The target was a Mut7-C RNAse domain-containing protein from Desulfarculaceae, possibly represented here by a single domain. Its binding site combined hydrophobic helical surfaces and neighbouring loops with several basic side chains.

Target sequence: MAEVERILVDAMLGRLARWLRLLGLDATLLQRPPSQPPPDQLLLTRRVKLRGRRGVVFIEHDRLVDQLRQTVGLPGLNIRPEAFFTRCLECNQPVRAIGRDQAAAVVADHVLMTAERFTQCPRCGKVFWPGSHGQRALEFLRQAGAWPIHPNGRRGDANRSEIAEQGS

The starting design was a 69-residue minibinder: QNPSAEGESYDEIDPEDFMEMMQEFIRAFEESGNPEEFKKFLKKAESKGFSEGFAAFLALIIEAFIKNQ

Predicted starting complex, target first:
């Protein structure tokens, strides 16, 4: 319902936080999270005593994939393709554009020769090279994903080749 | 569901490795438009020891895109 501006993540869920940052979400790890988050924020935790409180999301699963599925399914999260790779996974800082000469000190030569844009975390200095033309590939992944097949592709789909042939 | 059964097969993908592989795929596909680049991407993921759950991670991310479009 309301847009979520920030996700507070219990430090026990550190790997989940890194994946949320990959999607461009502000995912702040807290060693001692509050018992209830501010408005417009969510708190992700596995602490049972906080279950049911406003803004608290109890993460029900042990496996990271299931934790991510639960989290990305939450209402109010603004997950957008253009936000992918815009935030440092380690520092949770938005990255900044840098020039090719600045990137050359850090990245491999083949990346330097092929990438068109470079970004850098202002805190740790890690360099990234998001493609400005990635929308075509991301749209291909969206369409070609047949992704219900992968997570539950064994749901009685005995003849995949016929389904894929017909669905292409 | 036994959540630990697949964890022993490297279903714990490092998001940094995923990001680097995804960017390589994006660059190659933007240049060629060839769906074979997706097959290469999947083979590289498998060669790095990623579990069969890698496709599930990818599917979850794409589902998140669809939900918020």

In the starting complex, binder helices 2, 3 and 4 covered target residues including Trp19, Phe85, Phe140 and Leu141, while acidic binder residues paired with target Arg15, Arg18, Arg69 and Lys126. Each candidate carried one edit to the running best, initially this design. All structures and binding effects described here were computed, and none was measured.

According to the prediction, M22F made the binder far worse at holding the target. Binder Met22, in helix 2, had rested against target Phe85 and Leu141, whereas the variant could not be placed with confidence. A rigid ring probably could not fit a space that suited flexible methionine.

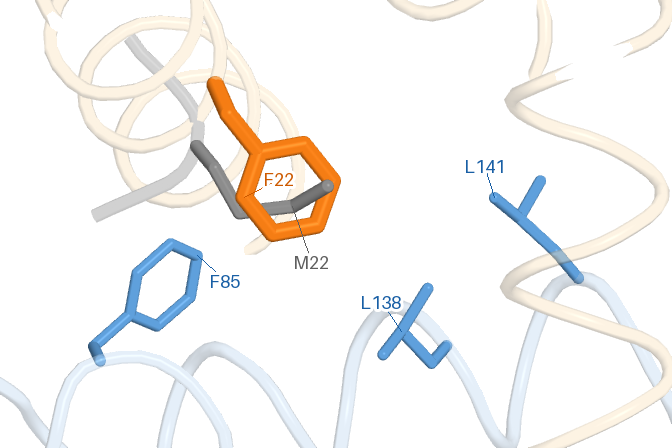
M22F near target Phe85, Leu138 and Leu141, with the old side chain gray, the new one orange and target residues blue. These views use one predicted model apiece and draw its polar contacts as dashes; the discussion ignores those that don't recur across predictions.

F57A, in helix 4, seemed to hurt predicted binding severely. The phenylalanine had spanned target Trp19, Leu64, Val65 and Leu68, and without it no reliable pose emerged. Alanine's methyl group was presumably too small to cover this broad hydrophobic patch.

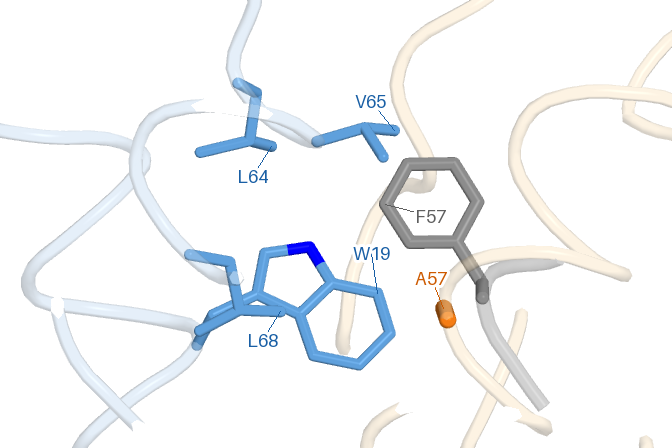
F57A beside target Trp19, Leu64, Val65 and Leu68.

Against the target, the A64H candidate was predicted to perform worse than the running best. The helix 4 alanine had touched target Val72 and Ile79, but histidine found no stable partner. The binder shifted, and its Leu60 left target Val65, suggesting that a larger, more polar residue was poorly accommodated.

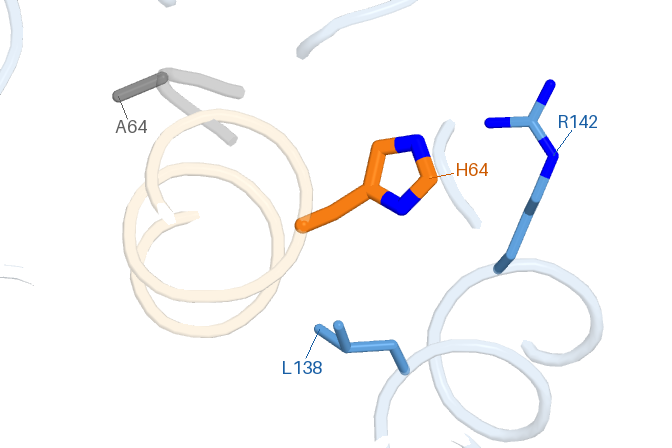
A64H near target Leu138 and Arg142, with the earlier binder overlaid on the new pose.

With G33S, modelled binding weakened sharply. This binder loop glycine had only grazed target Arg136, so its contacts did not explain why the variant lacked a credible pose. The loop may have needed a backbone conformation that glycine adopts more easily than serine.

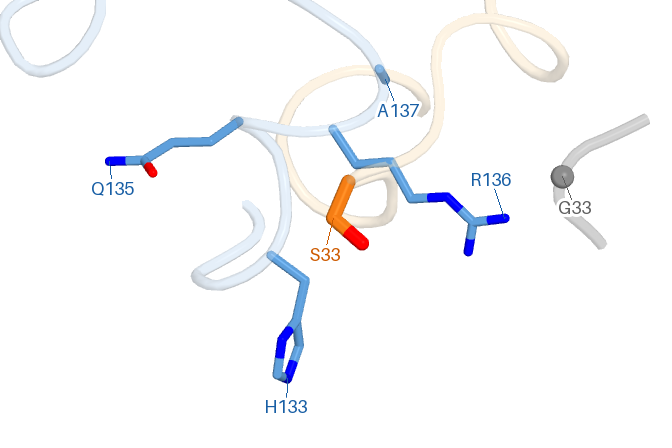
G33S, placed on the earlier pose, near target His133, Gln135, Arg136 and Ala137.

The computed result for F18A pointed to a large loss in affinity. Binder Phe18, in helix 2, had lain against target Trp19, and the alanine variant had no dependable placement. Removing the ring likely cost aromatic packing, and perhaps some support for the binder's own fold.

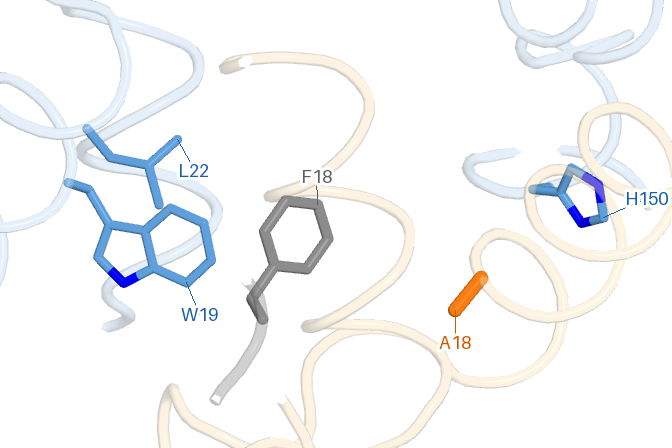
F18A, placed on the earlier pose, beside target Trp19, Leu22 and His150.

The binder with S4E was a stronger predicted hit than the running best, and the edit was carried forward. Neither serine nor glutamate at this helix 1 position made a persistent target contact, so local interactions did not explain the gain. The pose did shift: binder Pro15 and Met19 reached target Leu22, and binder Glu16 formed a salt bridge with target Arg18, although helix 2 gave up some packing on target Phe85, Phe128 and Leu141.

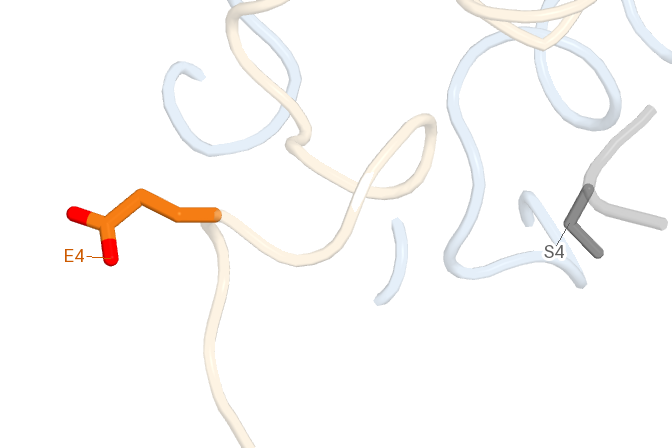
S4E, with the earlier binder overlaid and no target residue near enough to draw.

F65Y was predicted to make the binder better at holding the target, and it joined S4E in the running best. In the shifted pose, binder Phe65 of helix 4 had lain against target Phe85 and the loop from Pro130 to Ser132. Tyrosine kept most of that packing and added a hydrogen bond to the target Pro130 backbone, while binder Gln69 gained one to the target Ser132 backbone. The hydroxyl plausibly suited a place where a hydrophobic surface met available backbone groups.

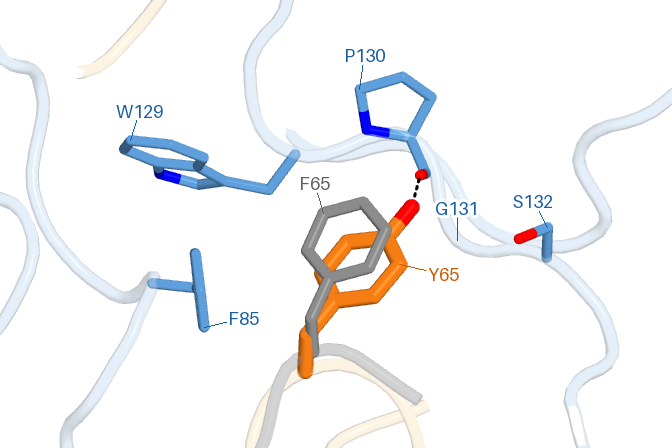
F65Y against target Phe85 and the loop from Trp129 to Ser132.

In the model, I61F appeared to harm binding greatly. The helix 4 isoleucine had contacted target Leu23, Phe84 and Phe85, and phenylalanine additionally reached Leu22 and Leu138. However, the binder moved, losing the backbone hydrogen bond from its Ile13 to target Trp19. The larger ring may have gained local contacts at the expense of the overall fit.

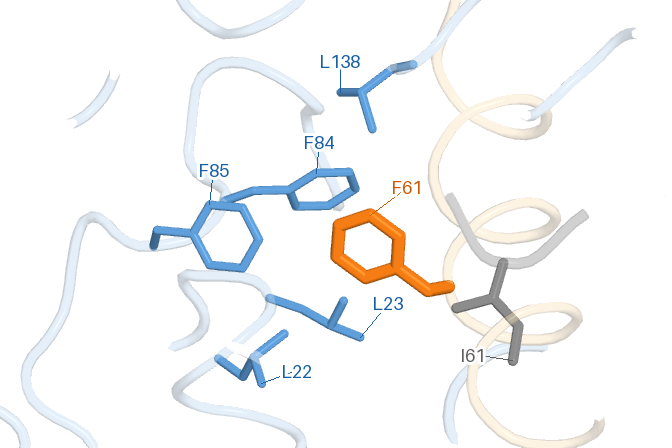
I61F among target Leu22, Leu23, Phe84, Phe85 and Leu138, with the earlier binder overlaid.

The E30V candidate performed far worse than the running best in the prediction. Binder Glu30, in helix 2, had hydrogen-bonded to the backbone of target Gln135, Arg136 and Ala137, and the variant gave no trustworthy pose. A carboxylate suits the free amide groups at the start of a helix, so valine probably removed an anchor that no hydrocarbon side chain could replace.

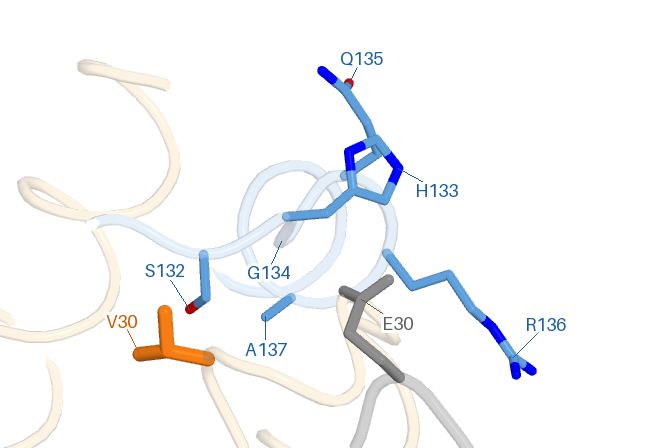
E30V, placed on the earlier pose, beside target residues Ser132 to Ala137.

With N68S, predicted binding fell steeply. The helix 4 asparagine had hydrogen-bonded to the backbone of target Pro81 and Phe84, while its own backbone bonded to target Arg117. The variant's position was uncertain. Although also polar, serine was perhaps too short to bridge the same groups.

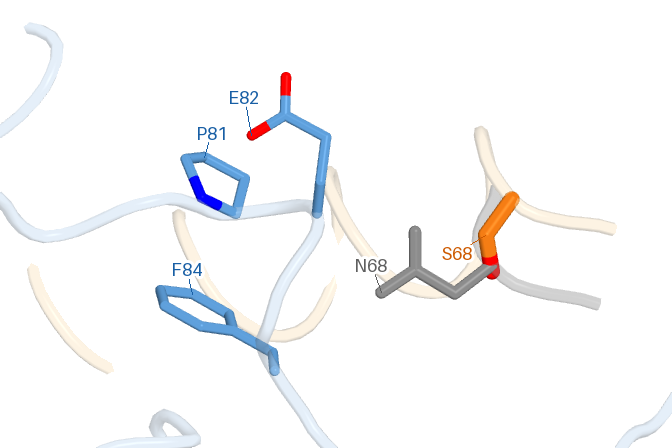
N68S, placed on the earlier pose, near target Pro81, Glu82 and Phe84.

For L60I, the calculation suggested a large drop in affinity. Leucine in helix 4 had sat on target Pro81 and Phe84, whereas isoleucine met Val65, Leu68, Arg69 and Val72 in a displaced pose. Binder Ile13 also lost its hydrogen bond to target Trp19. Since the two side chains are isomers, branching next to the backbone may have disturbed the helix or its packing.

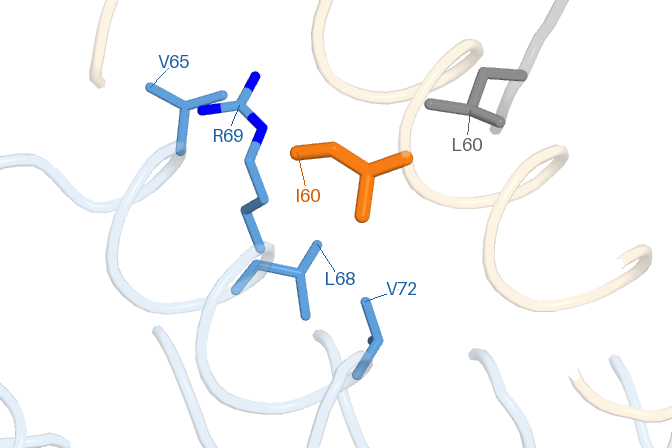
L60I beside target Val65, Leu68, Arg69 and Val72, with the earlier binder overlaid.

The binder with P3S was a predicted hit comparable to the running best, and the edit was not retained. The helix 1 proline had no lasting target contact, and serine merely brushed target Arg63. A few contacts changed elsewhere, but the position appeared peripheral to the interface.

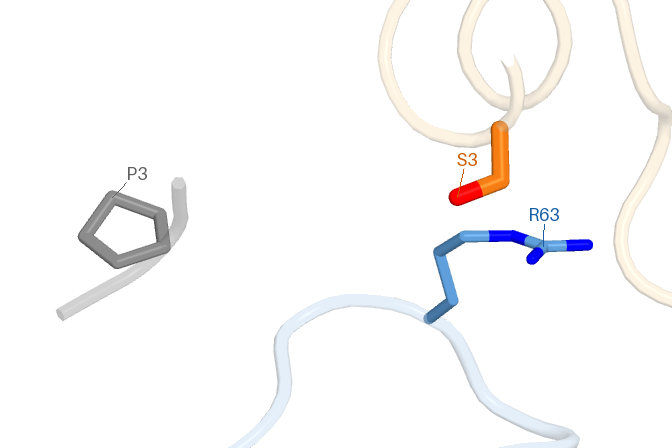
P3S near target Arg63, with the earlier binder overlaid.

According to the model, F38E left the binder much less able to hold the target. The helix 3 phenylalanine had nestled against target Phe140, Leu141 and Trp147. Glutamate instead formed a salt bridge with target Arg69 in a different pose, probably because burying a charge in the original hydrophobic cluster was unfavourable.

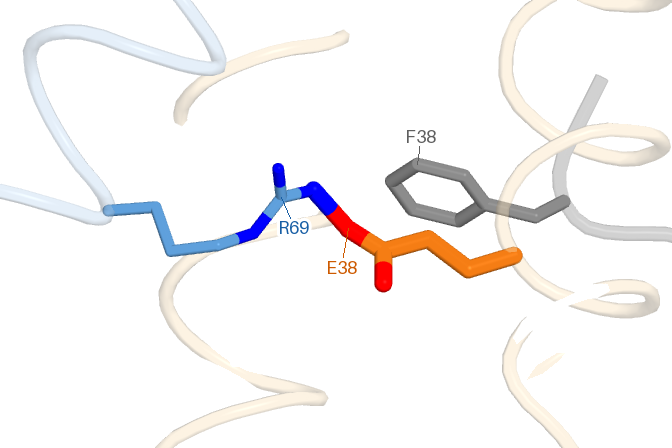
F38E with target Arg69, the earlier binder overlaid on the new pose.

I62L seemed highly damaging to computed binding. The helix 4 isoleucine had touched target Leu141, but leucine made no consistent contact. The pose shifted, and the distant salt bridge between binder Glu16 and target Arg18 was lost. Side-chain shape apparently mattered here even when size and hydrophobic character were preserved.

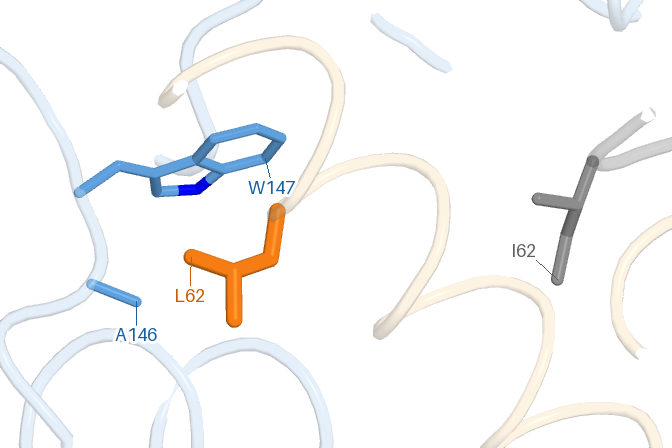
I62L near target Ala146 and Trp147, with the earlier binder overlaid.

Against the target, the F38N candidate was expected to fare worse than the running best. Asparagine kept none of the ring's contacts with target Phe140, Leu141 and Trp147, and the binder adopted another pose. Together with F38E, this suggested that losing the large hydrophobic group was costly even when no charge was introduced.

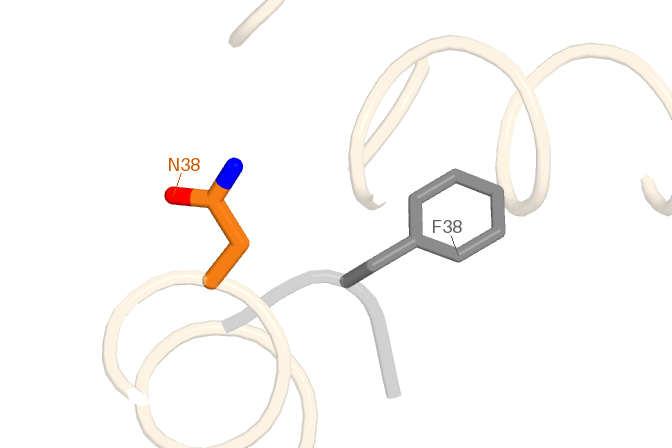
F38N, with the earlier binder overlaid and no target residue within drawing distance.

With E30Y, computed binding weakened drastically. Glutamate's hydrogen bonds to the target backbone from Gln135 to Ala137 gave way to a complex that could not be modelled reliably. Tyrosine has a hydroxyl but, like valine, lacks a carboxylate, supporting the inference that this site favoured a compact, charged acceptor.

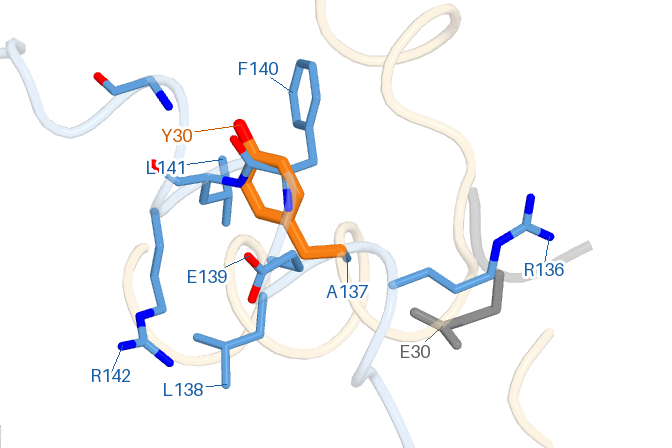
E30Y, placed on the earlier pose, beside target residues Arg136 to Arg142.

The prediction for I66E indicated a substantial loss in affinity. The helix 4 isoleucine had covered target Gly134, Ala137 and Leu138. Glutamate paired with target Arg142 instead, and as the binder moved, its Glu30 lost a backbone hydrogen bond to target Arg136. The new salt bridge seemingly could not repay the lost packing and the disturbed anchor.

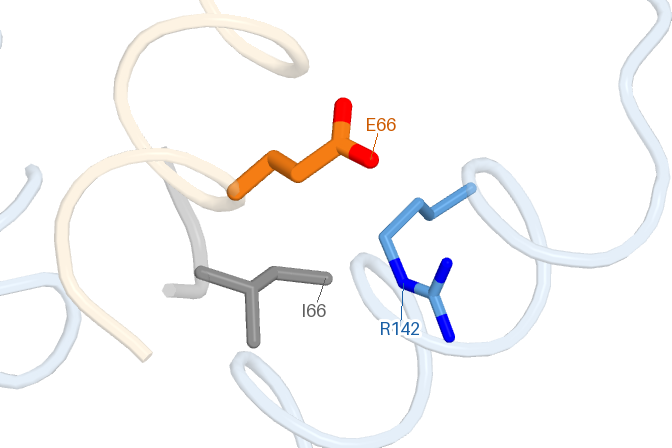
I66E beside target Arg142, with the earlier binder overlaid.

The binder with E16S was a weaker predicted hit than the running best. The helix 2 glutamate had formed salt bridges with target Arg18 and Lys126 and leaned on Leu89, while serine scarcely reached Arg18 and Leu89. Those interactions probably outweighed any repulsion between the glutamate and nearby target Glu90.

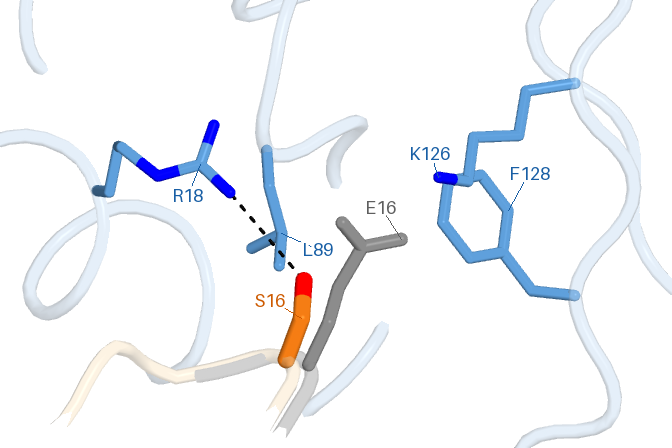
E16S among target Arg18, Leu89, Lys126 and Phe128.

E12Y appeared to impair modelled binding severely. This binder loop glutamate had paired with target Arg15 and touched Leu64, but no convincing pose was found with tyrosine. Loss of the charge, the added bulk, or both may have been responsible.

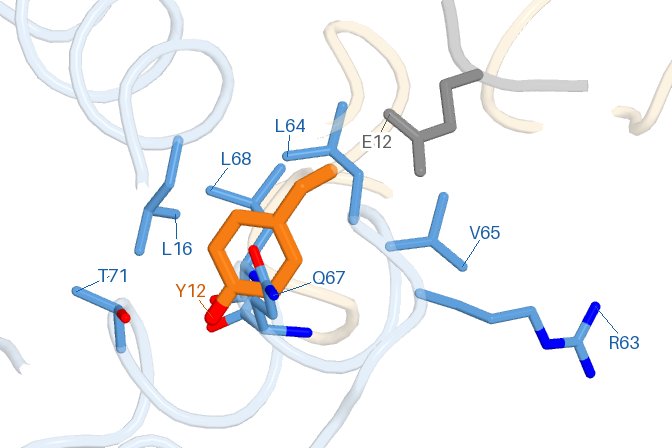
E12Y, placed on the earlier pose, near target Leu16, Arg63, Leu64 and Leu68.

The best design overall was S4E/F65Y, which was predicted to bind far better than the starting design and had a confidently modelled interface.

Final sequence: QNPEAEGESYDEIDPEDFMEMMQEFIRAFEESGNPEEFKKFLKKAESKGFSEGFAAFLALIIEAYIKNQ

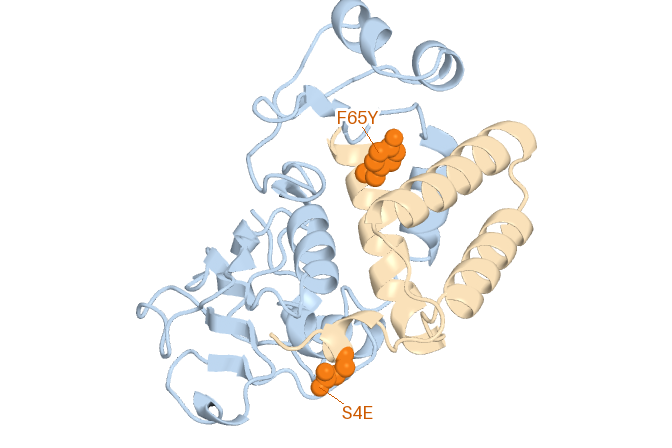
The final complex, with the target pale blue, the binder pale orange and the S4E/F65Y side chains as orange spheres.

Taken together, the predictions favoured a closely fitted hydrophobic face on the binder. It comprised aromatic Phe18 against target Trp19, Phe38 against target Phe140, Leu141 and Trp147, and Phe57, which ended against target Leu23 and Val72. Binder Met22, Leu60, Ile61, Ile62, Ala64 and Ile66 supplied nonpolar side chains whose particular shapes appeared to matter, although only one alternative was tried at each.

Around this face, the predictions favoured binder groups able to hydrogen-bond to the target backbone: a carboxylate at position 30, an amide at 68 and a tyrosine at 65. They also favoured acidic binder residues at 12 and 16, facing target Arg15, Arg18 and Lys126, and, for less evident reasons, glycine at binder position 33 and glutamate at 4. They weighed against trimming the aromatic rings, enlarging fitted side chains, exchanging leucine and isoleucine at 60 or 62, and trading hydrophobic packing for polar or charged groups, even where a new salt bridge could form.